Q: The target is 4-hydroxybenzoyl-CoA thioesterase from Pseudomonadota: MENAGVETLRGVVHPWFCDSMGHMSVQHQMPLLDNAVYHLLGEFGPVTEVVGDRRLGWADVRHEIQYLHELVAGDLLVLRSGLVSVGRSSLRHRTAMVRRSDGRVCTIMEGVTVRFDLDARVSIPLTDEHRARAAGLMLPSLPQSQ

The starting antibody Fv, numbered sequentially along each chain: VH: EVKLLESGPGLVQPSQTLSLTCTVSGFSGEFYTDSWVRQPPGKGLEWIAAIRVDGGKSYNSALKSRLSINRDTSKSQVFLKMNSLQTEDTAIYFCTRLDLPWAVWYWGPGTMVTVSS VL: DIQMTQSPPSLSASLGDKVTITCQASQDIKIFLAWYQQKPGKAPRQLIRYASSLALGTPSRFSGSGSGRDFSFSISNVASEDIASYYCLQWYNGYTFGAGTKLEIK

In silico complex, binder last:
């Protein structure tokens, strides 16, 4: 079962996103990547919710980012995101920042995000509903687990 | 399920033009590149032409003067033409589609093209 | 065109060995490198994406590493079903296969 992930953001490289060399700076890429993760998590329901007297959400544990091609003012961006694996409390996910004009992947982020009790500040297990929703978000290159 | 299928003439004579068609089904991605790859008998893989989703084309520089790649998106088909065939153009010709965001290649089974008198 | 220098051209291993194949690019290709397995009469099968990420269904005994210009592909615990030819492919700018490595079991 192969899945192309979901579109999590569209954007534009505005001139004020660019550094003195005319390329989109890392500091302006991060907000787009973060927004994309929020939209991916939104596939699981409200990103923050209240259950009883507790606030539940998500916490980022790790990001690994590869900057592969330069982006310049006027470039149109499409971000696509999906899941690499699903743990007991965690989602390993990948987001591709794609230049729309030629489909080139310009930035890749892999991250680990955990289901989180915002008040107690601890990770908590994913629910069966989370796992059911995750199945439709799995990317084709799932790693084999030991 | 994504499927690619090449079709072509099988046997052609030297100096003629090769025409190949690749038909793609079951693919739903937005950003992709289609390519033709050949493999002469007992030899390695040789990339020969590509066409991107935006219609941009690239060709193996050693073969460029003889090649043309085109696409009909309404029929999900990719075409290769190769002029001035010679016997060394005998090979299995594969089509392949790259799903760009995820770096997933889908391959056809290939079609044998024999160039001989 | 970007050139890919793959070595060795052939390799003989015993069952259970670890083998390593290398590819060197003529210029920086970042992580835009894939590794393929091909058995006689079959289409190539992708094993590795983006230099080090396993493709769907690739056994964990396969691995890839590297970035920039120098890349390695390894098979740990070689099995009889690993008899095949292996190719690297760069796709940073254009597309270039390495010349291939034929793996045999002795």
């Amino acid at each position: 079962m192969e899945n192309a992930g979901v579109e999590t953001l569209r954007g534009v490289v505005h001139p004020w996103f660019c550094d003195s060399m005319g390329h989109m700076s890392v500091q302006h890429q991060m907000p787009l990547l973060d927004n994309a993760v929020y939209h991916l998590l939104g596939e699981f329901g409200p990103v923050t919710e209240v259950v009883g007297d507790r606030r539940l959400g998500w916490a980022d544990v790790r990001h690994e980012i590869q900057y592969l091609h330069e982006l310049v003012a006027g470039d149109l961006l499409v971000l696509r995101s999906g899941l690499v694996s699903v743990g007991r409390s965690s989602l390993r996910h990948r987001t591709a920042m794609v230049r729309r004009s030629d489909g080139r992947v310009c930035t890749i982020m892999e991250g680990v995000t955990v289901r989180f009790d915002l008040d107690a500040r601890v990770s908590i297990p994913l629910t069966d509903e989370h796992r059911a929703r995750a199945a439709g978000l799995m990317l084709p290159s799932l790693p084999q687990s030991q | 399920e994504v499927k690619l299928l090449e079709s072509g003439p099988g046997l052609v004579q030297p100096s003629q033009t090769l025409s190949l068609t690749c038909t793609v089904s079951g693919f739903s991605g937005e950003f992709y590149t289609d390519s033709w790859v050949r493999q002469p008998p007992g030899k390695g893989l040789e990339w020969i032409a590509a066409i991107r989703v935006d219609g941009g084309k690239s060709y193996n520089s050693a073969l460029k003067s003889r090649l043309s790649i085109n696409r009909d998106t309404s029929k999900s088909q990719v075409f290769l033409k190769m002029n001035s065939l010679q016997t060394e153009d005998t090979a299995i010709y594969f089509c392949t589609r790259l799903d760009l965001p995820w770096a997933v290649w889908y391959w056809g089974p290939g079609t044998m093209v024999t160039v001989s008198s | 065109d970007i050139q890919m220098t793959q070595s060795p051209p052939s390799l003989s291993a015993s069952l259970g060995d670890k083998v390593t194949i290398t590819c060197q690019a003529s210029q920086d290709i970042k992580i835009f490198l894939a590794w393929y397995q091909q058995k006689p009469g079959k289409a190539p099968r992708q094993l590795i994406r983006y230099a080090s990420s396993l493709a769907l269904g690739t056994p964990s005994r396969f691995s890839g590493s590297g970035s920039g210009r120098d890349f390695s592909f390894s098979i740990s615990n070689v099995a009889s079903e690993d008899i095949a030819s292996y190719y690297c492919l760069q796709w940073y700018n254009g597309y270039t296969f390495g010349a291939g490595t034929k793996l045999e079991i002795k």

A: All structures and binding outcomes here are computational predictions, and none has been measured.

Q: The first step is H:W102->F, with H: marking the heavy chain, L: the light chain and no prefix the target. This CDR-H3 tryptophan hydrogen-bonds to the A4 backbone and lies against A4, R80, S81, R94, A96 and L139. Is the swap favourable?

A: No, it is predicted to be strongly unfavourable, so the parent sequence stands. The variant cannot be placed reliably on the target. Phenylalanine is smaller and lacks the indole NH, which may matter while the rest of the interface is unchanged from the start.

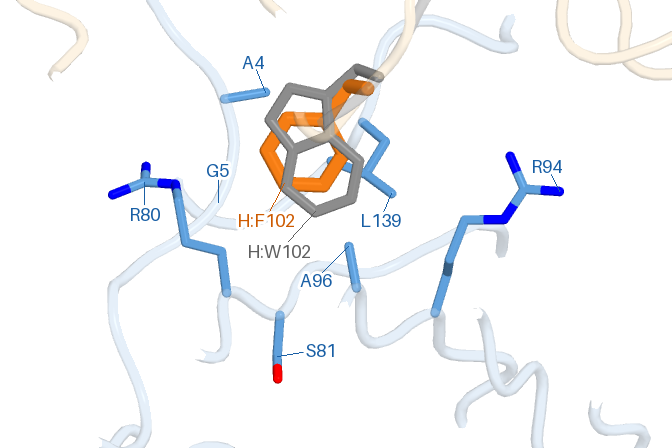
H:W102->F near A4, R80, R94 and L139, with the old side chain gray, the new one orange and target residues blue. Here and below, any dashes link polar atoms that lie close in one sampled model; some don't hold up in repeat predictions, and the text doesn't count them.

Q: H:E30 in CDR-H1 forms a salt bridge with R10 and sits near the like-charged E7. Is H:E30->D tolerated without loss of affinity?

A: No, predicted affinity falls sharply, and no trustworthy pose emerges. Aspartate keeps the charge but is a methylene shorter, perhaps too short to reach R10.

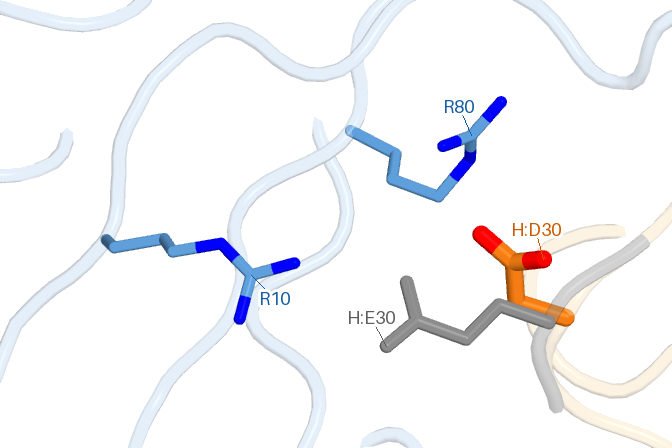
H:E30->D, shown with R10 and R80.

Q: H:L100 in CDR-H3 rests against G103. Does H:L100->I retain, exceed or fall short of the parent's binding?

A: It is predicted to fall short, and its placement is uncertain. Isoleucine branches closer to the backbone, which could disturb the loop or its fit against the glycine.

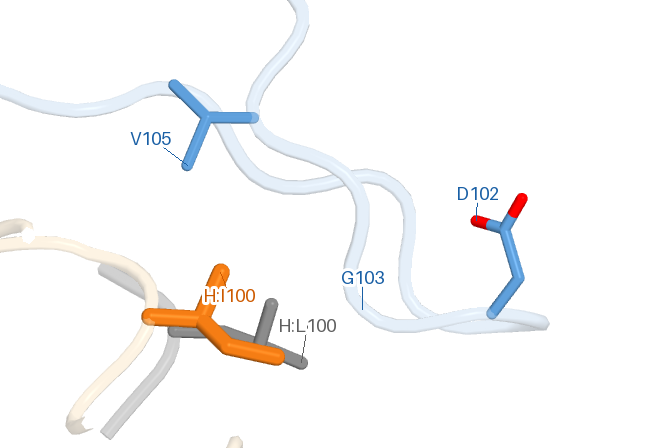
H:L100->I, shown with D102, G103 and V105.

Q: H:T33 in CDR-H1 has no consistent contact with the target. Does H:T33->A outperform the parent?

A: No, it is predicted to do much worse, with no dependable pose. Target contacts do not explain this, though the threonine may support the antibody's own loops.

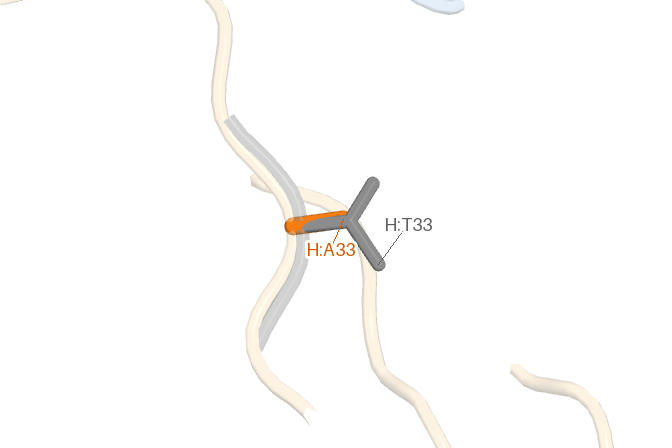
H:T33->A laid onto the parent's pose, with no target residue close enough to draw.

Q: L:I31 in CDR-L1 leans on L68. What is the binding outcome of L:I31->M?

A: A predicted reduction, so the starting design remains the parent. The binding mode becomes unclear. Methionine is also hydrophobic, but its flexible chain may fit L68 less snugly.

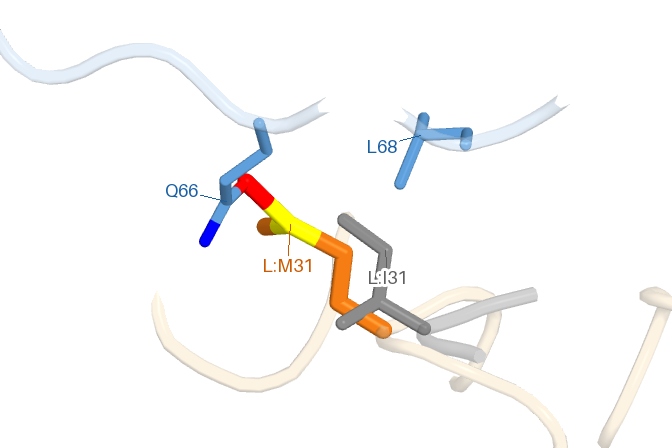
L:I31->M, shown with Q66 and L68.

Q: H:D99 in CDR-H3 makes no lasting target contact. Should H:D99->E be avoided?

A: No, it boosts predicted binding and joins the parent sequence. The glutamate touches N3, probably thanks to its extra length. Elsewhere, H:D54 now meets S101 and D102, and H:P101 meets R80, so the gain may be spread across the interface.

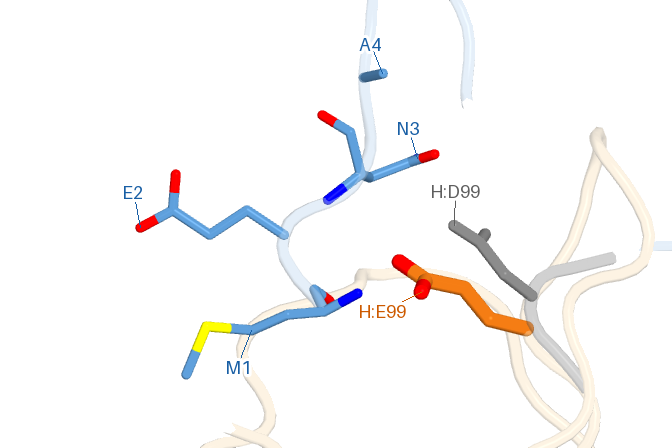
H:D99->E beside target residues M1 through A4.

Q: In this new parent, H:E30 still pairs with R10 near E7. Is H:E30->D favourable here?

A: No, it is computed to be unfavourable. The aspartate loses the salt bridge and only grazes N3, while H:V104 loses contact with P140. Both attempts suggest that the charge needs glutamate's reach.

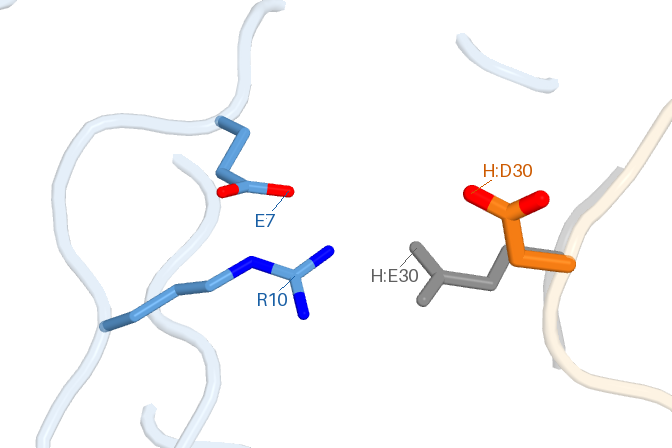
H:E30->D, shown with E7 and R10.

Q: H:V53 in CDR-H2 sits against D102. Is H:V53->Y tolerated?

A: No, much of the predicted affinity is lost. Tyrosine touches D102 and G103 and hydrogen-bonds to the backbones of R100 and G103. However, H:D54 leaves S101 and D102, and L:K30 leaves L68. The large ring seems to make its bonds at the expense of the surrounding fit.

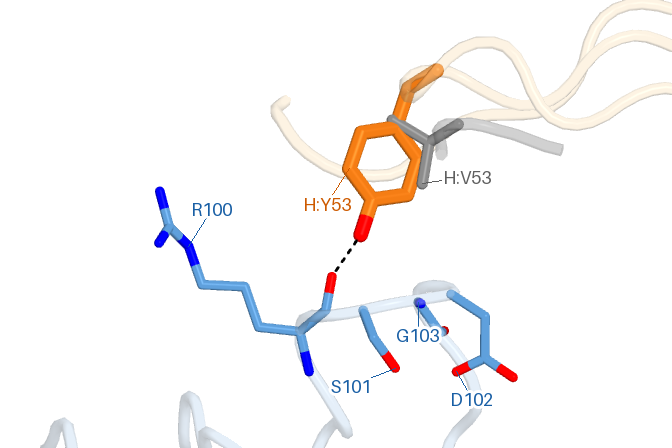
H:V53->Y beside the target loop from R100 to G103.

Q: H:W102 now bonds to the A4 backbone and contacts R80, R94, T95, A96, L139 and P140. How does H:W102->F compare with the current parent?

A: It roughly retains the modelled binding, and the parent keeps tryptophan. Phenylalanine lies against A4, R80, R94, A96 and L139 without the hydrogen bond, and H:D54 loses S101. The only difference from the first step is H:E99, which may steady the interface enough to accommodate a smaller ring.

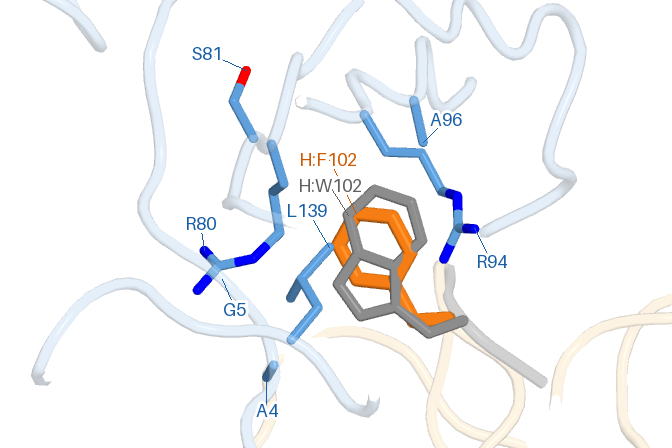
H:W102->F, shown with A4, R80, R94, A96 and L139.

Q: L:A55 in CDR-L2 just brushes S141. Does L:A55->D outperform the parent?

A: Yes, it is predicted to, and the swap is carried forward. Aspartate contacts S141 and L142 and hydrogen-bonds to the L142 backbone. H:Y106 gains P143 and L:Q46 gains L142, although the contacts of H:D54 with S101 and L:K30 with L68 disappear. The carboxylate probably helps secure the target's C-terminal tail by accepting a bond from a backbone NH.

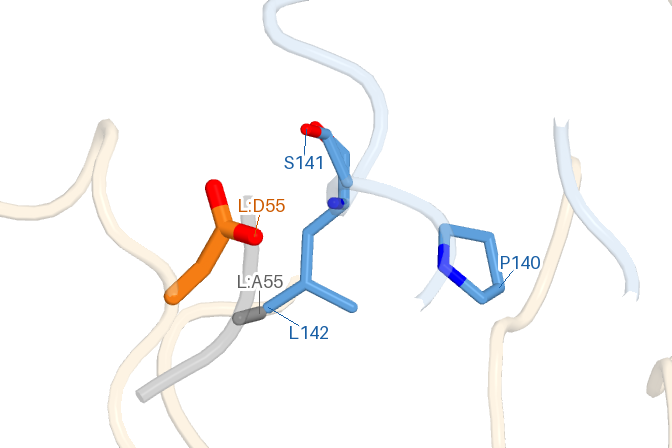
L:A55->D near P140, S141 and L142, with the old binder laid onto the new pose.

Q: H:Y106 in CDR-H3 now lies against P143. What is the outcome of H:Y106->T?

A: A large predicted reduction. Threonine keeps no regular target contact, and the antibody adopts another pose. Aromatic rings stack well against proline, and this one may also brace CDR-H3, both roles that a small side chain would struggle to fill.

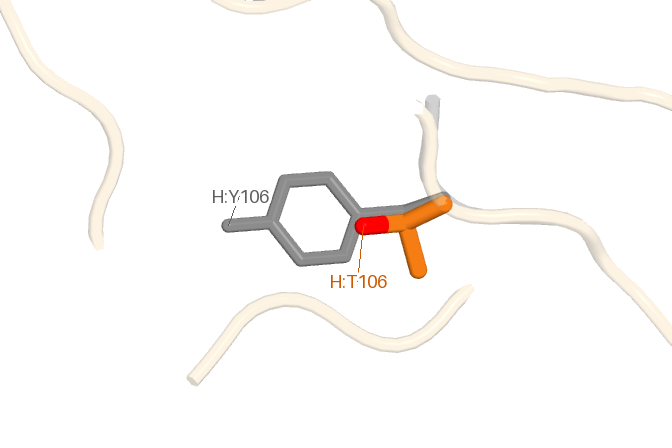
H:Y106->T with the old binder laid onto the new pose and no target residue close enough to draw.

Q: H:F31 in CDR-H1 nestles among V78, V98, R100 and G103. Should H:F31->M be avoided?

A: Yes, predicted binding drops steeply, and the pose becomes unreliable. This largely nonpolar patch probably suits a flat, rigid ring better than a flexible chain.

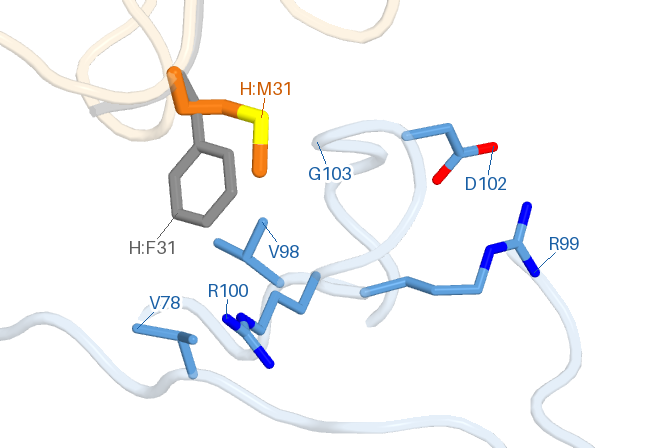
H:F31->M laid onto the parent's pose, near V78, V98, R100 and G103.

Q: L:Y92 in CDR-L3 touches H69 and makes a backbone hydrogen bond with R104. Is L:Y92->D favourable?

A: Yes, the prediction is favourable, and it enters the parent sequence. Aspartate keeps the backbone bond, hydrogen-bonds to H69 and forms a salt bridge with R104, while L:K30 regains L68. An acid likely complements this histidine and arginine better than the ring does.

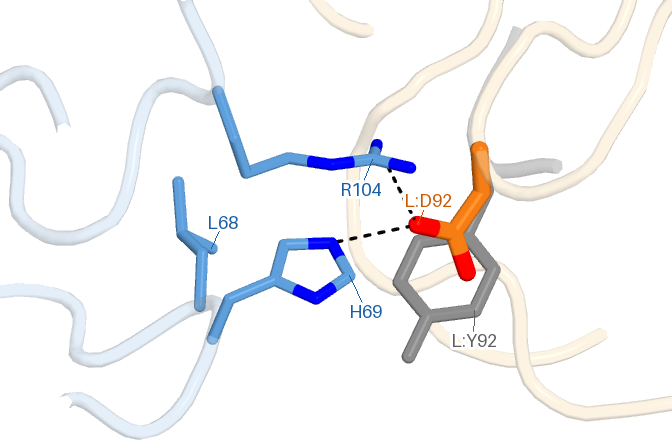
L:Y92->D, shown with L68, H69 and R104.

Q: L:S53 in CDR-L2 makes only glancing contact with R94. Is L:S53->D tolerated?

A: Yes, with predicted affinity about unchanged, so the parent keeps serine. Aspartate forms a salt bridge with R94 and touches S141, and L:L54 reaches Q144. The cost of stripping water from the charges may cancel the benefit.

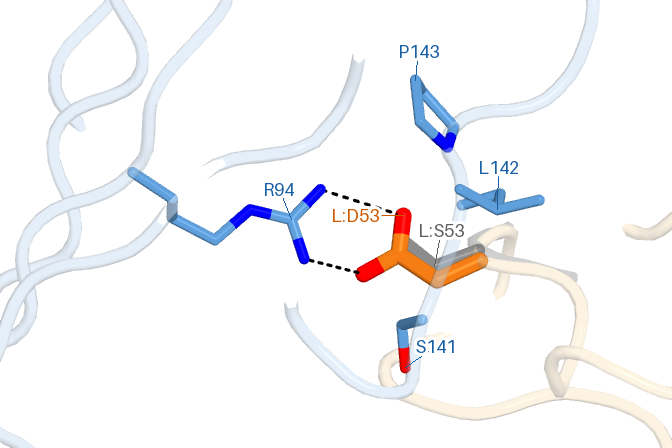
L:S53->D, shown with R94, S141, L142 and P143.

Q: Which design comes out best overall?

A: The one carrying H:D99->E, L:A55->D and L:Y92->D, which has a confidently modelled interface and is predicted to bind far better than the start: VH: EVKLLESGPGLVQPSQTLSLTCTVSGFSGEFYTDSWVRQPPGKGLEWIAAIRVDGGKSYNSALKSRLSINRDTSKSQVFLKMNSLQTEDTAIYFCTRLELPWAVWYWGPGTMVTVSS VL: DIQMTQSPPSLSASLGDKVTITCQASQDIKIFLAWYQQKPGKAPRQLIRYASSLDLGTPSRFSGSGSGRDFSFSISNVASEDIASYYCLQWDNGYTFGAGTKLEIK

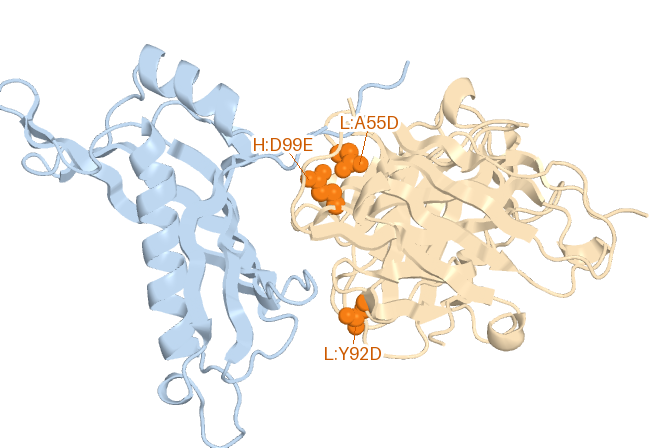
The final complex, with the target pale blue, the binder pale orange and side chains that differ from the start as orange spheres.

Q: What does this target want from a binder?

A: The predictions favour aromatic rings on its exposed strands: phenylalanine at H:31 against V78 and V98, and tryptophan at H:102 against R80, R94, A96 and L139, where phenylalanine suffices only in the background with H:E99. They also favour keeping H:Y106, leucine at H:100 and isoleucine at L:31.

Around these, they favour acids of the right length: glutamate at H:30 for R10 and at H:99 for the N3 backbone, and aspartate at L:92 for H69 and R104. Aspartate also suits L:55 beside L142, although its hydrogen bond is not seen in the final model.

They argue against a bulky ring at H:53, methionine at H:31 or L:31, and trimming H:T33 just because it makes no steady target contact. Nor is an added hydrogen bond or salt bridge enough for a predicted gain, as H:Y53 and L:D53 show.